# Side-chain substitutions in a nanobody against superoxide dismutase

The target is superoxide dismutase from a Roseiflexaceae bacterium.

Target sequence: MKVLIIARLRAEATAERIAPHIRAQAAAVWHTYKSNQLREMYYWANENKPGGAVLVYETGTVEAARDLAQSLPIAQAELVDVEVYVLEPYLNVEALFAASGEPINA

Starting nanobody, numbered sequentially like the target: QVQLQESGGGLVQAGGSLRLSCKASGISLKGIYVTWYRQAPGKERELVALILMERFAMTVDSVKGRFTISRDNVQNTVYLEMNNLKPEDTAVYYCNADDFRRDVEYWGQGTQVTVSS

All structures here are computed, and every effect comes from comparing modelled interfaces rather than from measurement.

## 1. Phe100Glu

It seems from the model that Phe100Glu is unfavorable to binding. In the nanobody's CDR3, Phe100 rests against the target's helical residues Ile22, Arg23 and Ala26, which glutamate only grazes. A negative charge near an arginine looks attractive, but no salt bridge forms, and the lost nonpolar surface probably matters more. The starting design remains the running best.

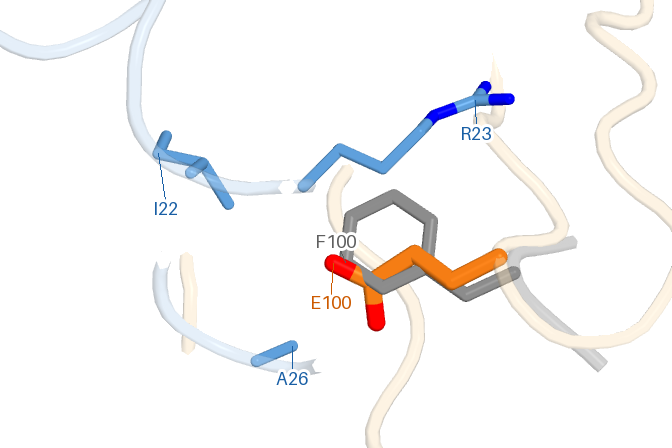
Phe100Glu beside target Ile22, Arg23 and Ala26, with the old side chain gray, the new one orange and target residues blue. Here and below, any dashes link polar atoms that lie close in one sampled model; the description keeps to bonds found in a majority of the models.

## 2. Arg55Gly

Variant Arg55Gly is predicted to be affinity-lowering. Arg55, in CDR2, only brushes target Ala45 and Asn48, and glycine makes no stable contact. The neighboring nanobody residue, Phe56, also loses its packing against target Leu9 and Gly52, so glycine's flexibility may unsettle the loop.

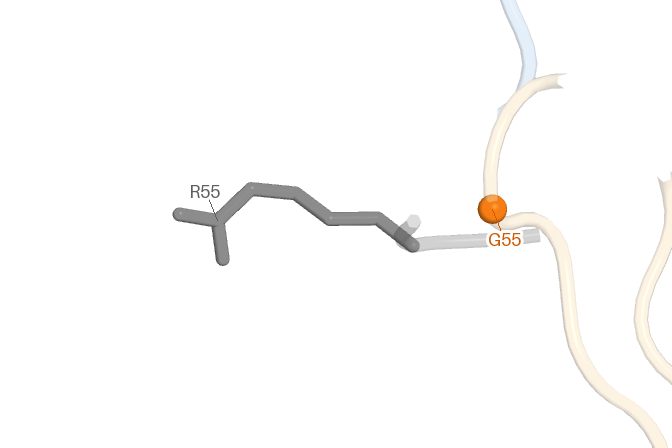
Arg55Gly, with the old binder laid onto the new pose and no target residue near enough to draw.

## 3. Arg55Leu

The Arg55Leu mutant is expected to bind about as well as the running best. Leucine lightly touches target Ala45 and Pro50, staying as peripheral as arginine. The positive charge appears dispensable, which suggests that glycine's drawback is having no side chain at all. Arg55 stays.

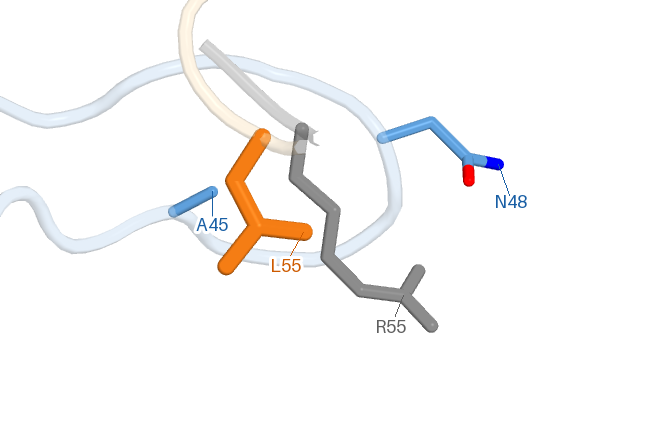
Arg55Leu near target Ala45 and Asn48.

## 4. Ile32Val + Leu52Asp + Ala57Ile

Predicted affinity class for Ile32Val + Leu52Asp + Ala57Ile: compromised. CDR1 position 32 has no lasting target contact with either residue, and CDR2 position 57 remains marginal. Leu52 of CDR2, however, packs against target Ile22 and Tyr43, and aspartate gives up both. Nanobody Leu47, Leu50 and Met53 also lose packing. Placing a charge against a nonpolar patch is a plausible cause, though the three substitutions cannot be separated here.

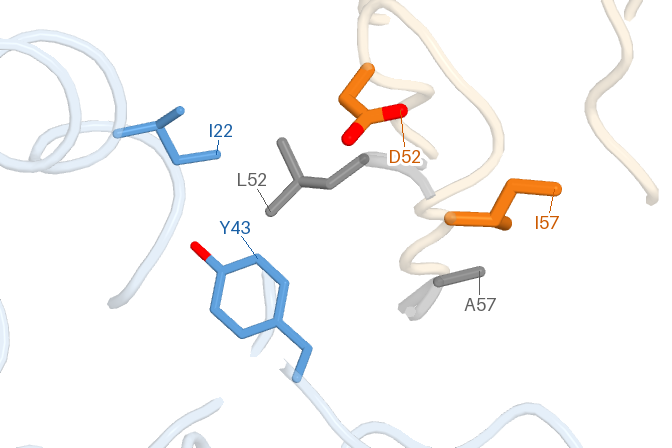
Leu52Asp and Ala57Ile, shown with target Ile22 and Tyr43.

## 5. Thr59Tyr

With Thr59Tyr, the nanobody likely ranks alongside the running best in predicted binding. Both side chains at this CDR2 position just skim target Ala15, so the added ring finds little to do. Framework Leu47 loses its contact with target Glu16 at no evident cost. Thr59 is retained.

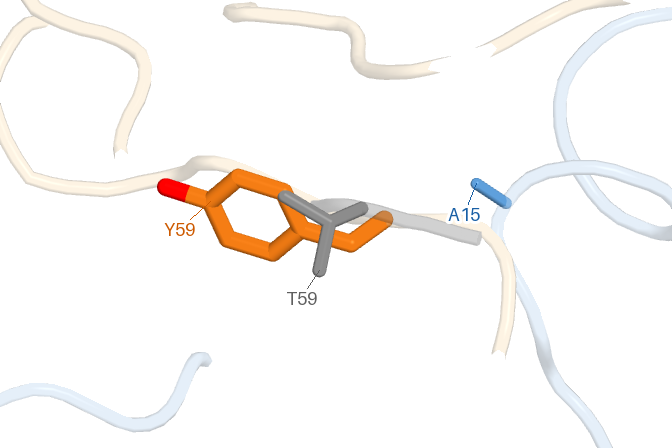
Thr59Tyr next to target Ala15.

## 6. Phe56Glu

In silico, Phe56Glu should lower affinity for the target. The CDR2 phenylalanine lies against target Leu9, Tyr43, Pro50 and Gly52, of which glutamate keeps only Tyr43. Nanobody Leu50, Met53 and Met58 also lose contacts, with target Ala15, Tyr43 and Thr14 respectively. In this design, nothing seems to make up for the missing ring.

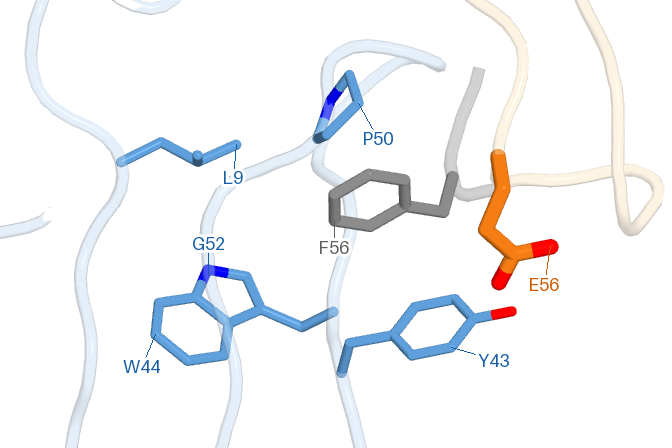
Phe56Glu among target Leu9, Tyr43, Trp44, Pro50 and Gly52.

## 7. Tyr33Leu + Phe100Trp + Arg101Ala

It seems that Tyr33Leu + Phe100Trp + Arg101Ala, when modelled in the running best, is favorable to binding. Leu33 in CDR1 packs on target Ile22 as tyrosine did, while CDR3 position 101 has no persistent contact before or after. Trp100 still covers target Ile22, Arg23 and Ala26, and its backbone now hydrogen-bonds to Arg23.

The gain comes even though nanobody Asp98 loses its salt bridge to target Arg23 and Leu47 leaves target Glu16. This variant alone cannot apportion the credit, and all three substitutions enter the running best.

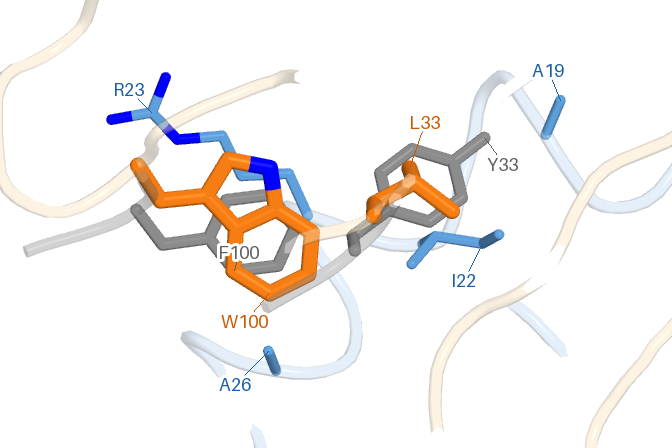
Phe100Trp and Tyr33Leu with target Ala19, Ile22, Arg23 and Ala26.

## 8. Trp100Asp

Variant Trp100Asp is predicted to be strongly affinity-lowering. Aspartate forms a salt bridge with target Arg23, and nanobody Asp98 regains its own, but the packing across the helix and the backbone hydrogen bond disappear. Exposed ion pairs compete with water, which may be why they are a poor exchange for a large ring.

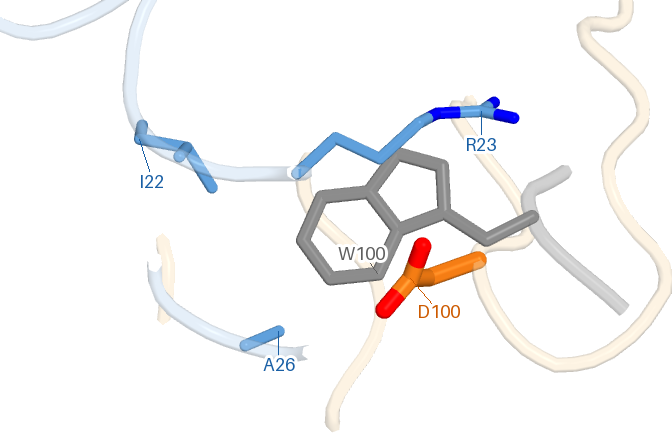
Trp100Asp facing target Ile22, Arg23 and Ala26.

## 9. Trp100Ser

The Trp100Ser mutant is expected to bind far less avidly than the running best. Serine scarcely reaches target Arg23 and Ala26 and misses Ile22, and the returning salt bridge from nanobody Asp98 does not rescue it. Since a neutral residue also fares badly, the likely problem is lost coverage of the helix more than added charge.

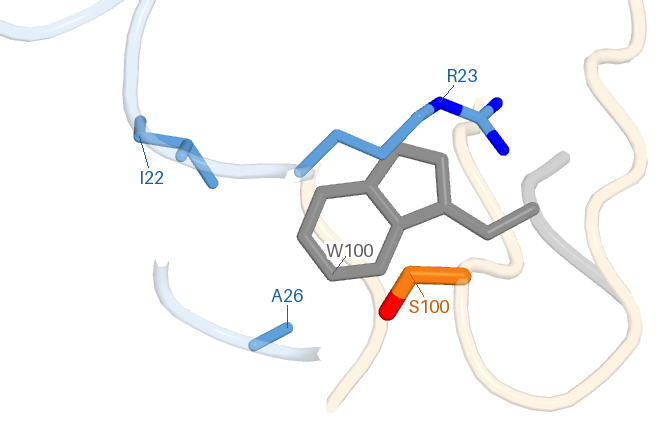
Trp100Ser alongside target Ile22, Arg23 and Ala26.

## 10. Phe56Glu in the Trp100 background

Predicted affinity class for Phe56Glu in the current running best: essentially unaltered. Glutamate gives up target Leu9 and Pro50, but it packs on Tyr43 and now hydrogen-bonds to it. The pose shifts, and nanobody Leu47 recovers target Glu16. These adjustments may offset the loss that showed in variant 6, a reminder that a substitution's effect depends on its background. Phe56 stays in place.

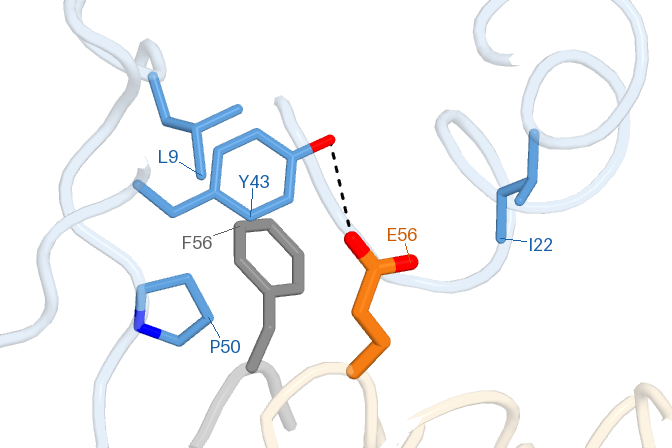
Phe56Glu with target Leu9, Ile22, Tyr43 and Pro50.

## 11. Phe56Trp

With Phe56Trp, the nanobody likely ranks above the running best in predicted binding. Tryptophan keeps the packing against target Leu9, Tyr43 and Pro50, extends it to Gly52, and makes hydrogen bonds to the backbone of target Trp44 and Gly52. Indole offers a broader face than phenyl along with an NH donor, which appears to suit a nonpolar site edged by accessible backbone. Trp56 is carried forward.

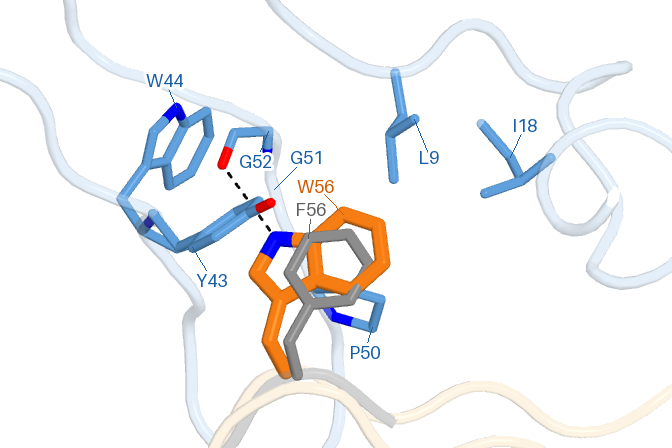
Phe56Trp amid target residues including Leu9, Tyr43, Trp44, Pro50 and Gly52.

## 12. Trp100Asp in the Trp56 background

In silico, Trp100Asp should lower affinity sharply here too. This time aspartate only grazes target Arg23 and Ala26, without a salt bridge of its own. Nanobody Asp98 pairs with Arg23 again, while Leu50 loses target Ile22. The stronger CDR2 contact apparently cannot stand in for the CDR3 ring.

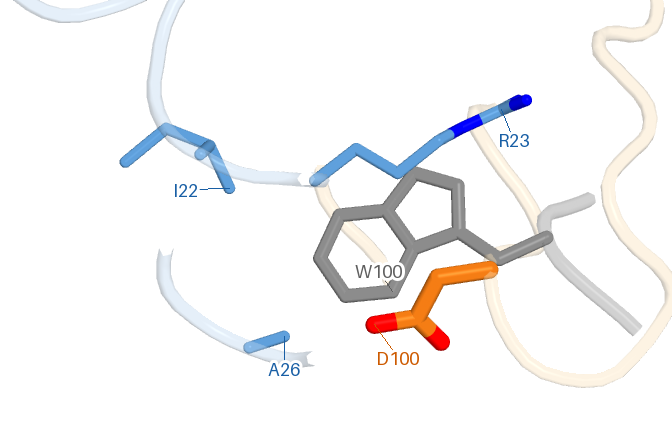
Trp100Asp near target Ile22, Arg23 and Ala26.

## 13. Trp100Phe

It seems from the model that Trp100Phe is unfavorable to binding. Phenylalanine covers the same target residues, Ile22, Arg23 and Ala26, but the backbone hydrogen bond to Arg23 is gone. Nanobody Leu50 loses target Ile22, and Asp98 regains its salt bridge.

This reversion isolates one substitution from variant 7 and supports a real contribution from Trp100 within the model. The penalty is milder than for aspartate or serine, consistent with a smaller ring doing part of the job.

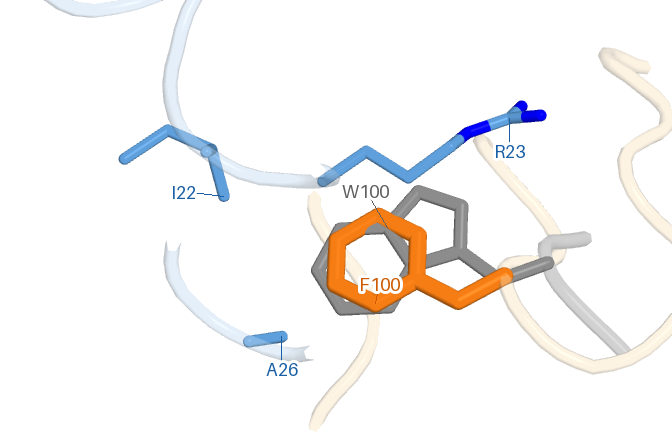
Trp100Phe against target Ile22, Arg23 and Ala26.

## 14. Met58Ser

Variant Met58Ser is predicted to be strongly affinity-lowering. Met58 in CDR2 packs against target Thr14, Ala15 and Ile18, where a loop meets a helix. Serine retains only Ala15, adding a hydrogen bond to its backbone. Nanobody Leu47 picks up target Ala15 and Trp56 picks up Ile18, but Trp56 loses its hydrogen bonds to the target backbone. A short polar side chain probably leaves this site underfilled.

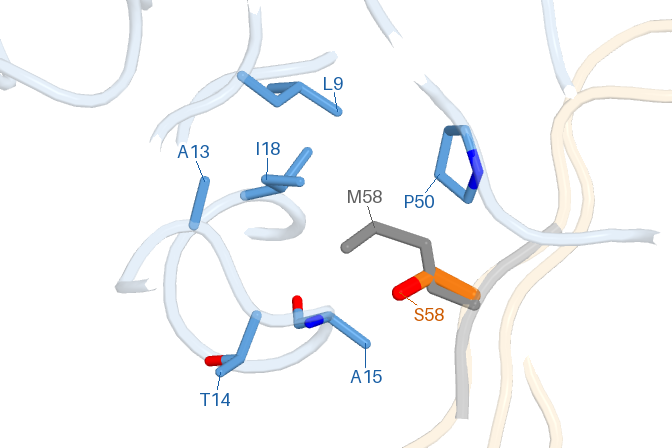
Met58Ser with target residues including Thr14, Ala15 and Ile18.

## 15. Met58Tyr

The Met58Tyr mutant is expected to bind far less avidly than the running best. Tyrosine abandons methionine's contacts and lies against target Glu16 as the pose shifts. Nanobody Leu33 and Leu50 both lose target Ile22, and Leu50 also loses Ala19. New packing by nanobody Leu33, Leu52 and Arg55 does not compensate. Taken with serine, this suggests that the site needs a flexible nonpolar chain, and that bulk alone is not enough.

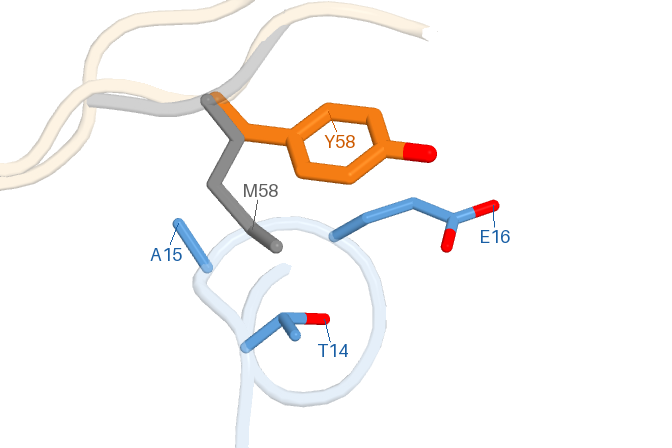
Met58Tyr near target Thr14, Ala15 and Glu16, with the old binder laid onto the new pose.

## 16. Ala57Ile

With Ala57Ile, the nanobody likely ranks above the running best in predicted binding. Alanine just touches target Pro50, and isoleucine only brushes Asn48, Lys49 and Pro50, so direct contacts do not explain the gain.

The pose shifts, however. Nanobody Leu47 gains target Ala15, Trp56 gains Ile22 and Met58 gains Ala19, while Leu33 and Leu52 leave Ile22 and Leu50 leaves Ala19. The branched side chain may act by reseating CDR2. Ile57 is kept, although it was part of the unfavorable variant 4, where its companions or the different background may have masked it.

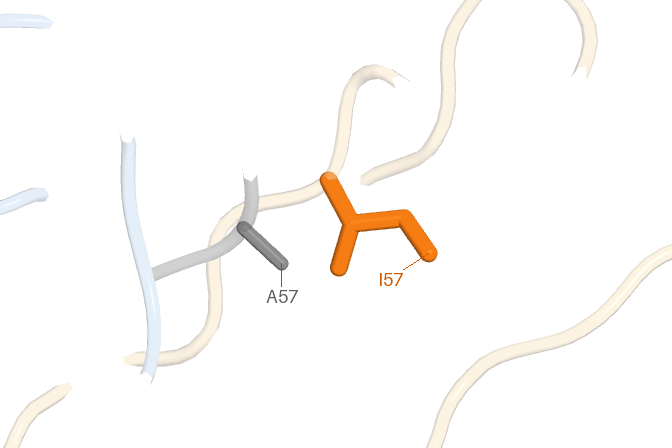
Ala57Ile, with no target residue close enough to draw.

## The best design and what the target wants

The best design carries Tyr33Leu + Phe56Trp + Ala57Ile + Phe100Trp + Arg101Ala. It is predicted to bind far better than the starting nanobody, with a confidently modelled interface.

Final sequence: QVQLQESGGGLVQAGGSLRLSCKASGISLKGILVTWYRQAPGKERELVALILMERWIMTVDSVKGRFTISRDNVQNTVYLEMNNLKPEDTAVYYCNADDWARDVEYWGQGTQVTVSS

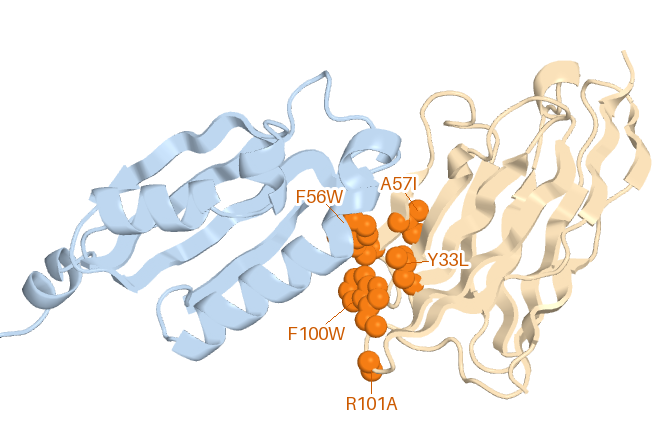
The whole final complex, with the target pale blue, the nanobody pale orange and side chains that differ from the start as orange spheres.

The predictions favor broad nonpolar coverage of the target's helical surface and neighboring strands, carried mainly by three nanobody positions. Position 100 prefers tryptophan, which spans target Ile22, Arg23 and Ala26 while its backbone hydrogen-bonds to Arg23. Position 56 also prefers tryptophan, which in the final pose lies against target Ile22, Tyr43 and Pro50. Position 58 prefers pliable methionine, which reaches target Ala15, Ile18, Ala19, Lys49 and Pro50. Isoleucine at 57 seems to help indirectly.

Around this core, nanobody Leu47, Leu50 and Val60 pack on target Ala15, Ile22 and Glu16 respectively. Polar contacts complete the interface: nanobody Thr59, through its backbone, and Asp61 hydrogen-bond to target Asn48, while Lys64 forms a salt bridge with target Glu47 and Asp103 with target Arg23.

The predictions argue against small or acidic residues at nanobody position 100, serine or tyrosine at 58, glycine at 55 and, less certainly, aspartate at 52. Glutamate at 56 is neutral at best. Above all, they disfavor trading well-fitted nonpolar packing for a salt bridge or a lone hydrogen bond.